Client: The target is an ATP-binding protein from Bacillales.

Target sequence: MKFTLNVNPDTQAIAFVDQVMDNYANVYNLPYKKELRFVVHELVINAVEAMGKIDACSEKEIQIHVYQSNEEIKVTVTDEAKGIAENDWDKVLQYDLNELDYSDRGRGLFFVKNMVDDIWFEHISETKFLVGISKKIYINEGL

Starting minibinder: SEKDFALLFLFLRLFFRLAREGNERDARRGRRARLVFDRDEEGGTYRFSVSSSNLTISLTLELSQ

Here is the predicted structure of the unmutated complex.
Amino acid sequence: MKFTLNVNPDTQAIAFVDQVMDNYANVYNLPYKKELRFVVHELVINAVEAMGKIDACSEKEIQIHVYQSNEEIKVTVTDEAKGIAENDWDKVLQYDLNELDYSDRGRGLFFVKNMVDDIWFEHISETKFLVGISKKIYINEGL
Amino acid sequence: SEKDFALLFLFLRLFFRLAREGNERDARRGRRARLVFDRDEEGGTYRFSVSSSNLTISLTLELSQ
């Protein structure tokens, strides 16, 4: 099973994504429902904040892709902002919140990394940036 | 599976509510939110969209066959 959700980069869209993820997690009785909710919420907020720095092109979107197999859940969030520079990827994942300097992008990714099995980044183009996560699950239980 | 179709109906309900809330807001401004629901004839793919003056949301659901 997989689904793709395309939303405006605004706060109303964040709330709708949260409702979609809650319904999805509940229907399948997923392990780690609260972690999944937190992780997706953080990725989408980071995308909305990053896109809020772009000029007035109002036709931009955020794409959330959810893939579910028997062994894992994979989620990707793609925005139309510049993304995180490749030299900073390790830093945003290892940054301790004991530092009080806020980054406009990548806040919360340290916590996201600690809740998932894998996290990765991709510059799809100069104008599209992807953050992905994966989490192992047991859907194939019983019998 | 039963869970797959339960998800489909829950997503349809979410989009129907989204459209109704958008219509209530846009009616005050003389506009309408539009709900579109579509099924691929090849099967297993379902598309939902709502568009209004300040909101465009779509979902594509692909179920296993």

Consultant: All structures here are computed, as is every verdict on whether binding rises, falls or holds.

Client: What does T56R do, in the binder's third strand?

Consultant: It gives a predicted gain and becomes the parent, the design we build on. Arg56 keeps threonine's hydrogen bonds with target Asn8 and also reaches the backbone of target Ser58 and Lys60, which may explain the benefit. Nearby, the binder's loop gains contacts with target Asn8, Asp10 and Gln12.

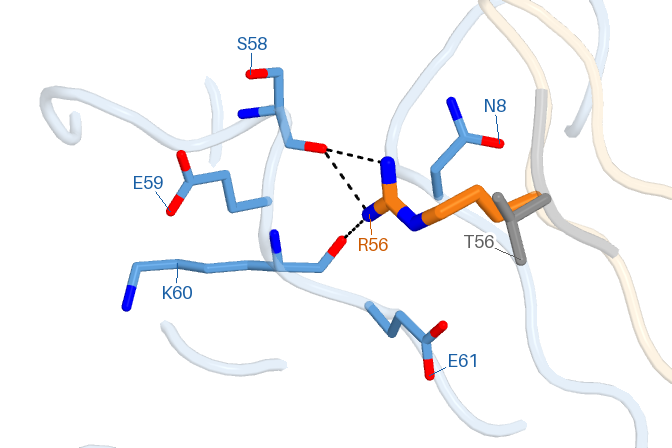
T56R near target Asn8, Ser58 and Lys60, with the old side chain gray, the new one orange and target residues blue. Dashes in these pictures mark polar contacts in a single prediction; the discussion ignores those that don't recur across predictions.

Client: What about L55M, S58F and E62D together?

Consultant: Predicted binding is about unchanged, so the parent stays. In the binder's third strand, Phe58 adds packing against target Asn6, while Asp62 loses the salt bridge to target Lys2. In the loop, Met55 gives up leucine's contacts with target Asp10, Gln12 and Ala13. Gains and losses may cancel.

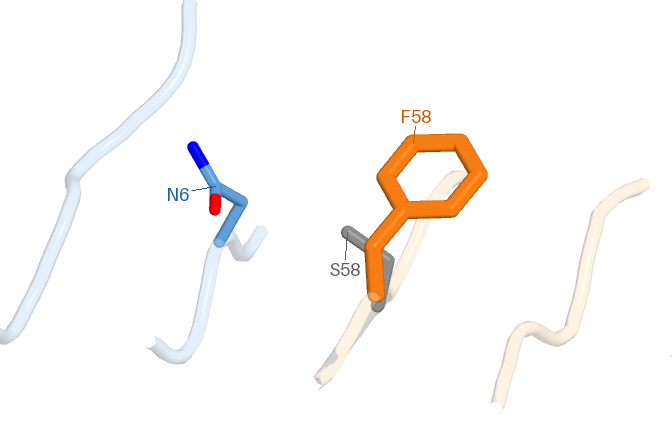
S58F beside target Asn6.

Client: And T60V, in the same strand?

Consultant: It is predicted to be tolerated, without improving on the parent. Valine pairs with target Thr4 through the backbone just as threonine does, so the hydroxyl seems dispensable.

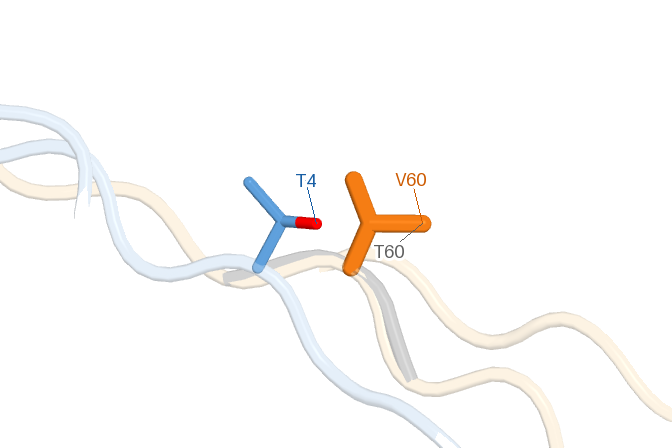
T60V beside target Thr4.

Client: How does L7F fare, in the first helix?

Consultant: The calculation strongly disfavors it. Binder Leu7 nestles among target Met1, Tyr24, Val27 and Tyr28. Phenylalanine reaches target Phe3 and Val20 but leaves Val27, and binder Phe11 loses Phe3. The larger ring probably disturbs the neighboring packing.

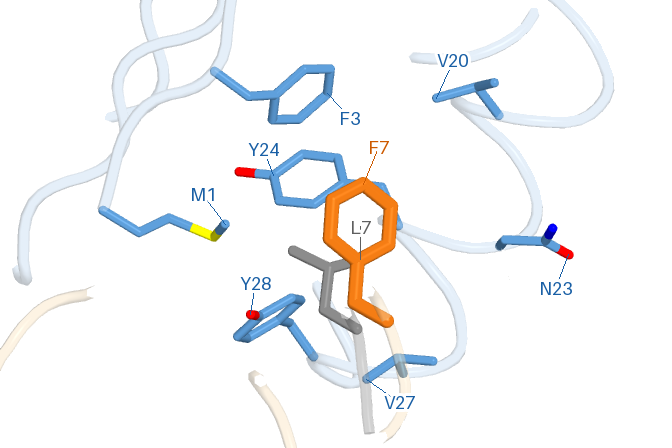
L7F among target Met1, Phe3, Val20, Tyr24, Val27 and Tyr28.

Client: Suppose the step combines L7I, L18M and L59F.

Consultant: That brings a large predicted loss. Binder Ile7 no longer reaches target Met1, while Met18 retains target Phe16 and Phe59 retains target Phe3 and Leu5. All remain hydrophobic, so shape may matter, but no single replacement can be blamed.

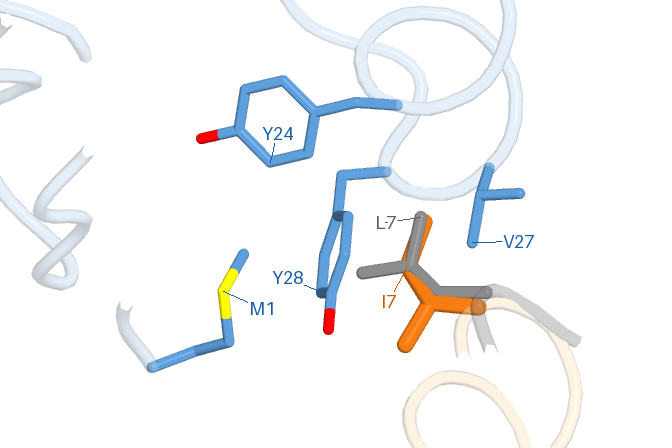
L7I with target Met1, Tyr24, Val27 and Tyr28.

Client: What happens with A6R, in the first helix?

Consultant: The calculation is neutral, and the parent stands. Arginine rests against target Val27, which alanine only grazes, but the binder's loop loses contacts with target Asp10, Gln12 and Ala13.

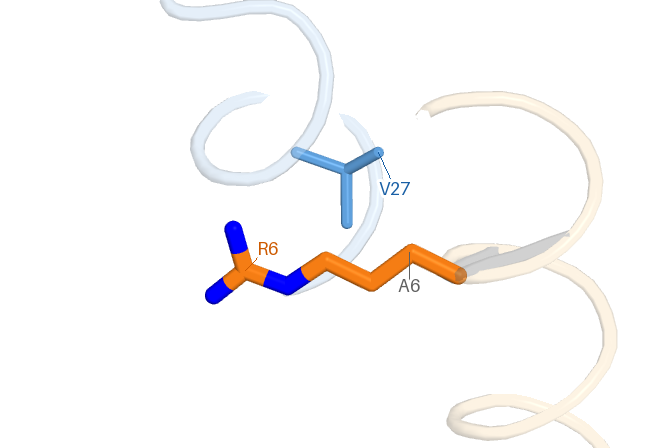
A6R beside target Val27.

Client: And L14A, further along that helix?

Consultant: It is predicted to be tolerated, though not adopted. Binder Leu14 spans target Phe16, Gln19, Val20 and Asn23, whereas alanine keeps only Phe16. Evidently a residue can touch a broad patch without being essential in the model.

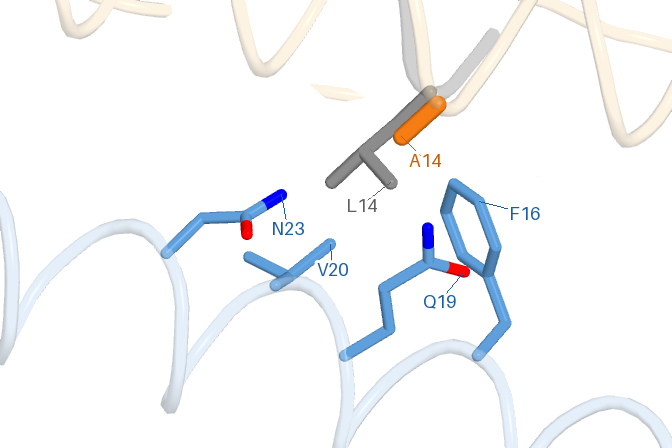
L14A facing target Phe16, Gln19, Val20 and Asn23.

Client: What does E62D do alone?

Consultant: There is no real predicted change, so Glu62 stays. The shorter aspartate loses the salt bridge to target Lys2 but keeps the packing and backbone pairing, suggesting that the bridge contributes little.

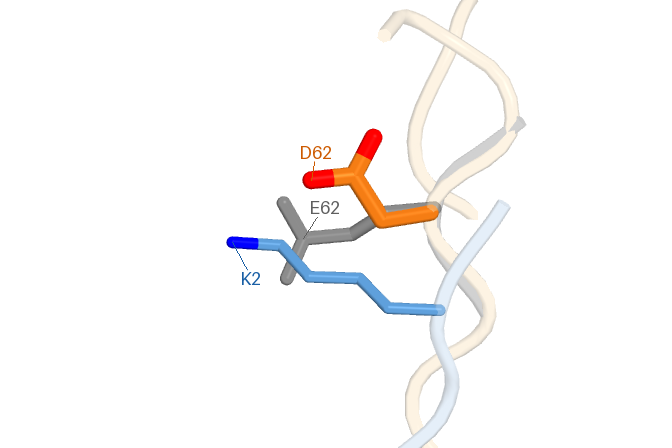
E62D beside target Lys2.

Client: How about L18P, in the first helix?

Consultant: It is predicted to be severely damaging. Leucine's contact with target Phe16 disappears. Proline also lacks the backbone hydrogen that a helix needs, so distortion of the helix is a plausible cause.

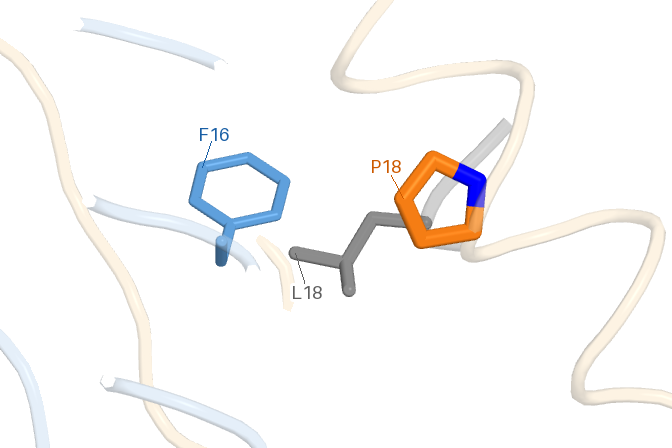
L18P near target Phe16.

Client: What comes of L7Y, L55R and I57M?

Consultant: A large predicted loss, with no reliable placement of the binder. In the parent, Leu7 sits against target Tyr24 and its neighbors, Leu55 against target Asp10, Gln12 and Ala13, and Ile57 against target Val7, Ala13 and Phe16. Tyrosine may crowd its site as phenylalanine seems to, but this step cannot isolate it.

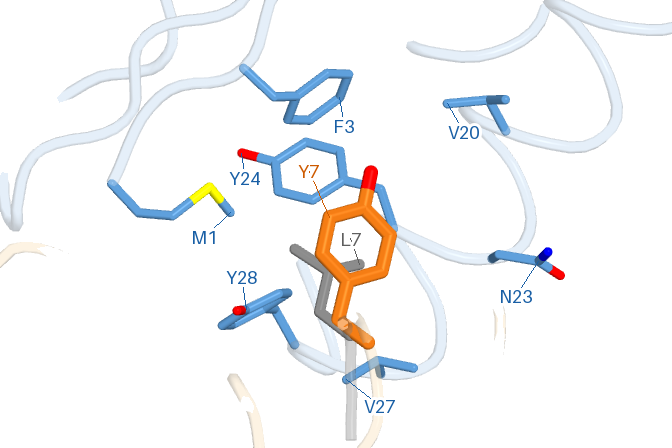
L7Y with target Met1, Phe3, Tyr24, Val27 and Tyr28.

Client: And I57N, L59S and T60Y, all in the third strand?

Consultant: These are heavily disfavored by the calculation, which finds no dependable bound arrangement. Binder Ile57 and Leu59 normally cover target Phe3, Leu5, Val7, Ala13 and Phe16. Small polar groups probably suit that greasy surface poorly, though Tyr60 could also contribute.

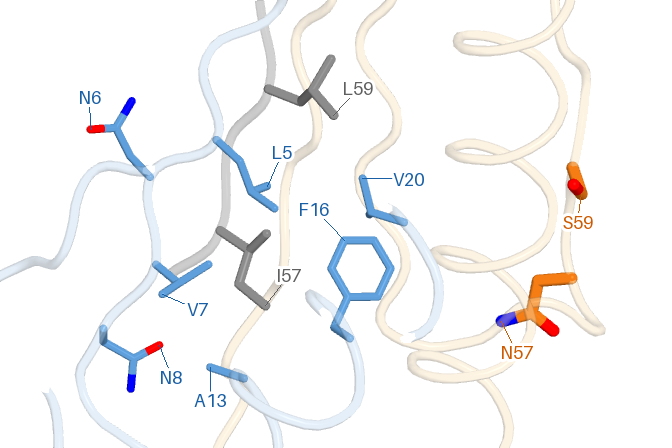
I57N and L59S, laid onto the earlier design's pose, near target Leu5, Val7, Ala13 and Phe16.

Client: What about L14F, R25Q and L55M?

Consultant: Predicted binding holds level, and the parent remains. Binder Phe14 keeps most of leucine's patch, Gln25 loses a marginal contact with target Gln12, and Met55 shifts to target Phe16. Position 14 appears to accommodate both small and large side chains.

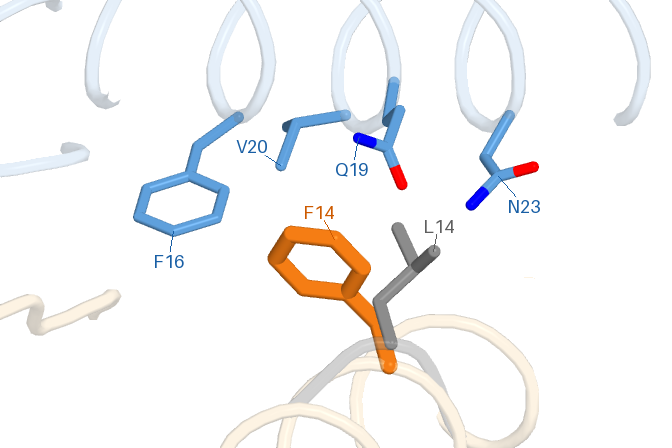
L14F facing target Phe16, Gln19, Val20 and Asn23.

Client: How does L18R fare?

Consultant: It is predicted to be tolerated, but is not carried forward. Arginine keeps contact with target Phe16, presumably through its hydrocarbon stem, and hydrogen-bonds to target Gln12, while binder Asn54 loses its own bond there. This fits proline's problem lying in the backbone.

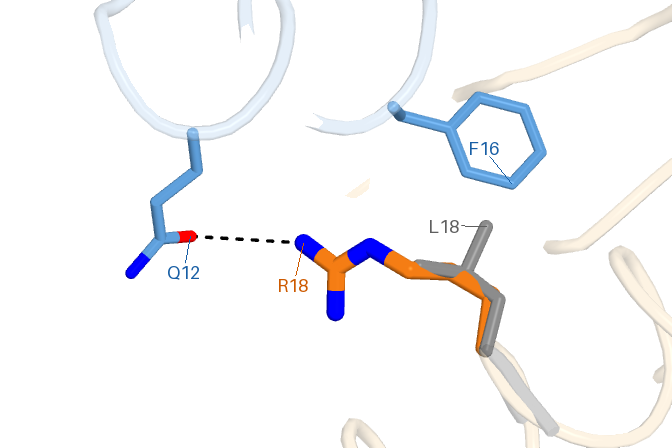
L18R with target Gln12 and Phe16.

Client: Suppose we take D4N, F15P and L18M.

Consultant: The predicted loss is large. Binder Asn4 preserves the hydrogen bond to target Tyr28 and Met18 still meets target Phe16, but Pro15 loses phenylalanine's contact with Phe16. A proline within the helix is the likeliest cause, although it is not tested alone.

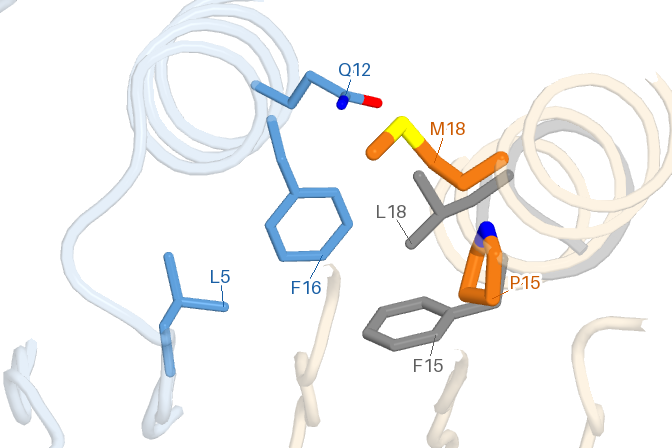
L18M and F15P near target Leu5, Gln12 and Phe16.

Client: What do L18E, L55F and R56T give?

Consultant: The calculation disfavors them. Binder Glu18 puts a negative charge against target Phe16, Phe55 only brushes the target, and Thr56 loses arginine's bonds to target Ser58 and Lys60. Undoing the first step probably costs something, but the other replacements may too.

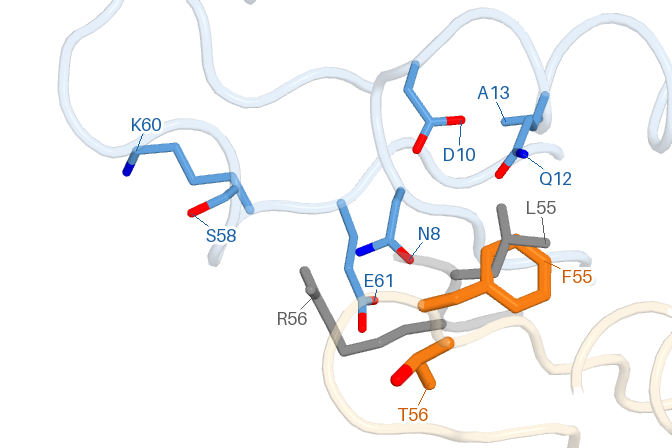
R56T and L55F near target Asn8, Asp10, Gln12, Ser58 and Lys60.

Client: And R25K, I57T and L61W?

Consultant: Together they are predicted to be very damaging. Binder Lys25 gains a hydrogen bond to target Gln12, but Thr57 loses target Val7 and Ala13, and Trp61, in the same strand, loses target Met1. The new bond apparently cannot offset the poorer hydrophobic packing.

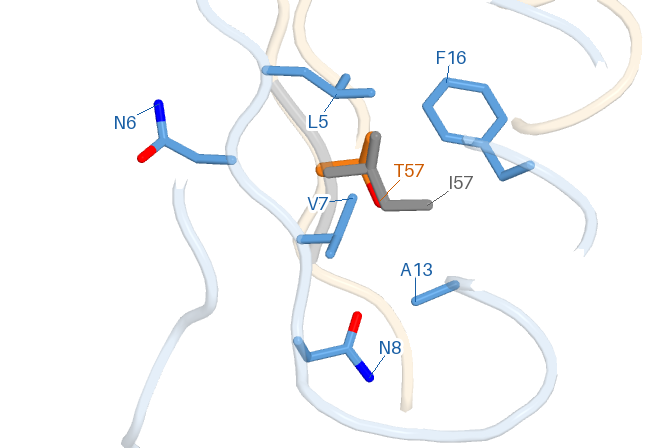
I57T near target Val7, Ala13 and Phe16.

Client: What happens with F11A, I57H and E62L?

Consultant: They give a predicted loss. In the binder's helix, Ala11 gives up phenylalanine's contacts with target Phe3 and Val20. His57 retains isoleucine's partners and adds hydrogen bonds to target Asn8 and Gln12, while Leu62 drops the salt bridge to target Lys2. A cavity left by Phe11 could be responsible, but the effects are not separated.

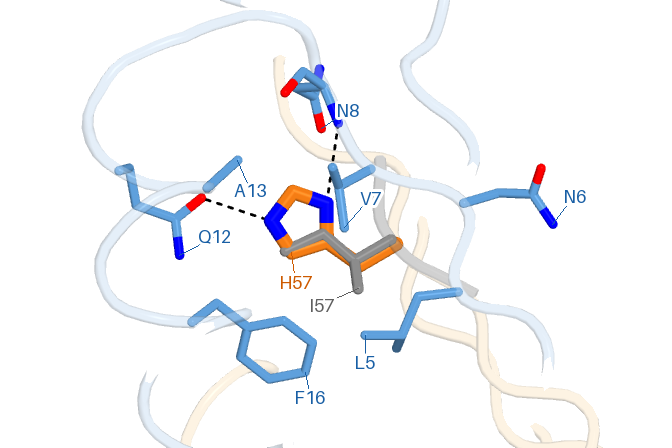
I57H among target Val7, Asn8, Gln12, Ala13 and Phe16.

Client: What about L59K alone?

Consultant: It causes a large predicted loss, and the binder cannot be placed with confidence. Binder Leu59 lies against target Phe3 and Leu5, where burying a charge would likely be costly.

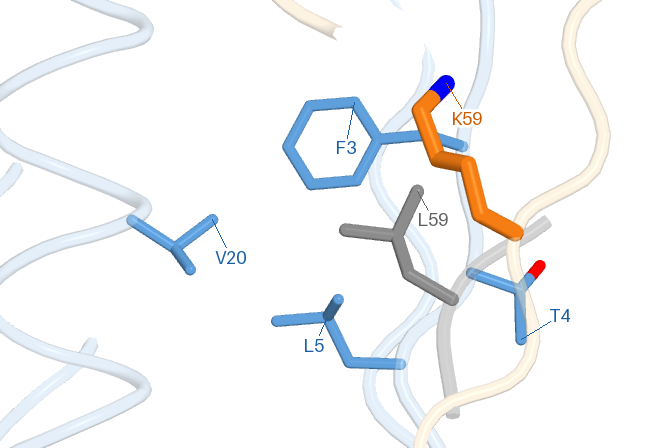
L59K near target Phe3, Leu5 and Val20.

Client: And A6R, L10I and N54R?

Consultant: This combination is predicted to be advantageous and becomes the parent. Binder Arg6 meets target Val27, and Ile10 settles against target Asn23, which leucine only skims. In the loop, Arg54 trades asparagine's hydrogen bond to target Gln12 for packing against Asp10 and Gln12 and a salt bridge with Asp10. That charge pairing is an attractive explanation, especially as A6R alone is neutral, but neither N54R nor L10I is isolated.

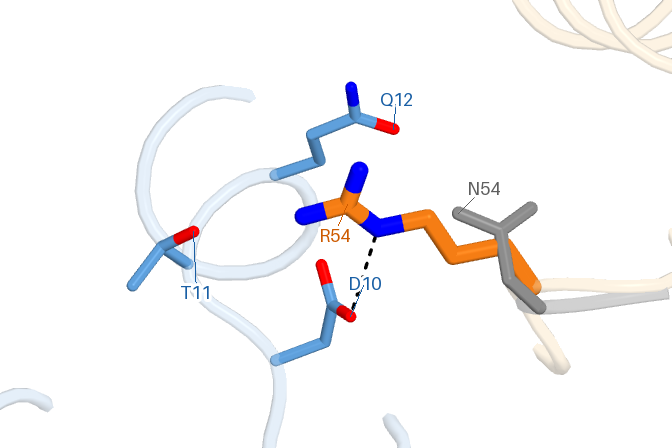
N54R beside target Asp10, Thr11 and Gln12.

Client: Which design comes out best?

Consultant: The one carrying T56R, A6R, L10I and N54R, which has a confidently modelled interface and a predicted gain over the start. Its Arg56 no longer shows the bonds to target Ser58 and Lys60, so that explanation for the first step remains tentative.

Final sequence: SEKDFRLLFIFLRLFFRLAREGNERDARRGRRARLVFDRDEEGGTYRFSVSSSRLRISLTLELSQ

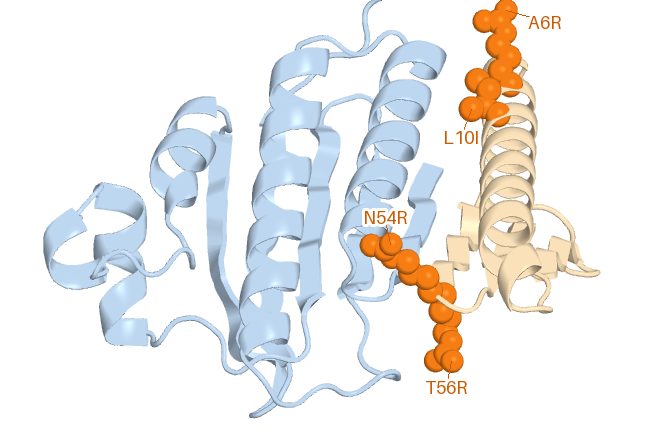
The final complex, with the target pale blue, the binder pale orange and side chains that differ from the start as orange spheres.

Client: So what does this target want from a binder?

Consultant: The predictions favor a strand, binder residues 56 to 62, paired through its backbone with target Lys2 to Asn8, alongside a helix covering the adjacent hydrophobic surface. The clearest side-chain preferences are leucine at binder position 7, against target Met1, Tyr24, Val27 and Tyr28, and leucine at 59, against target Phe3 and Leu5. Binder Phe11, Phe15, Ile57 and Leu61 also look worth keeping, although that evidence comes from combined replacements.

Near target Asn8 and Asp10, the calculation favors arginine at binder position 56 and possibly at 54. Binder positions 6, 14, 18, 55, 58, 60 and 62 accept some variation. The predictions argue against proline in the first helix, an aromatic ring at 7, a charge at 59 and, less certainly, small polar residues at 57 or 59.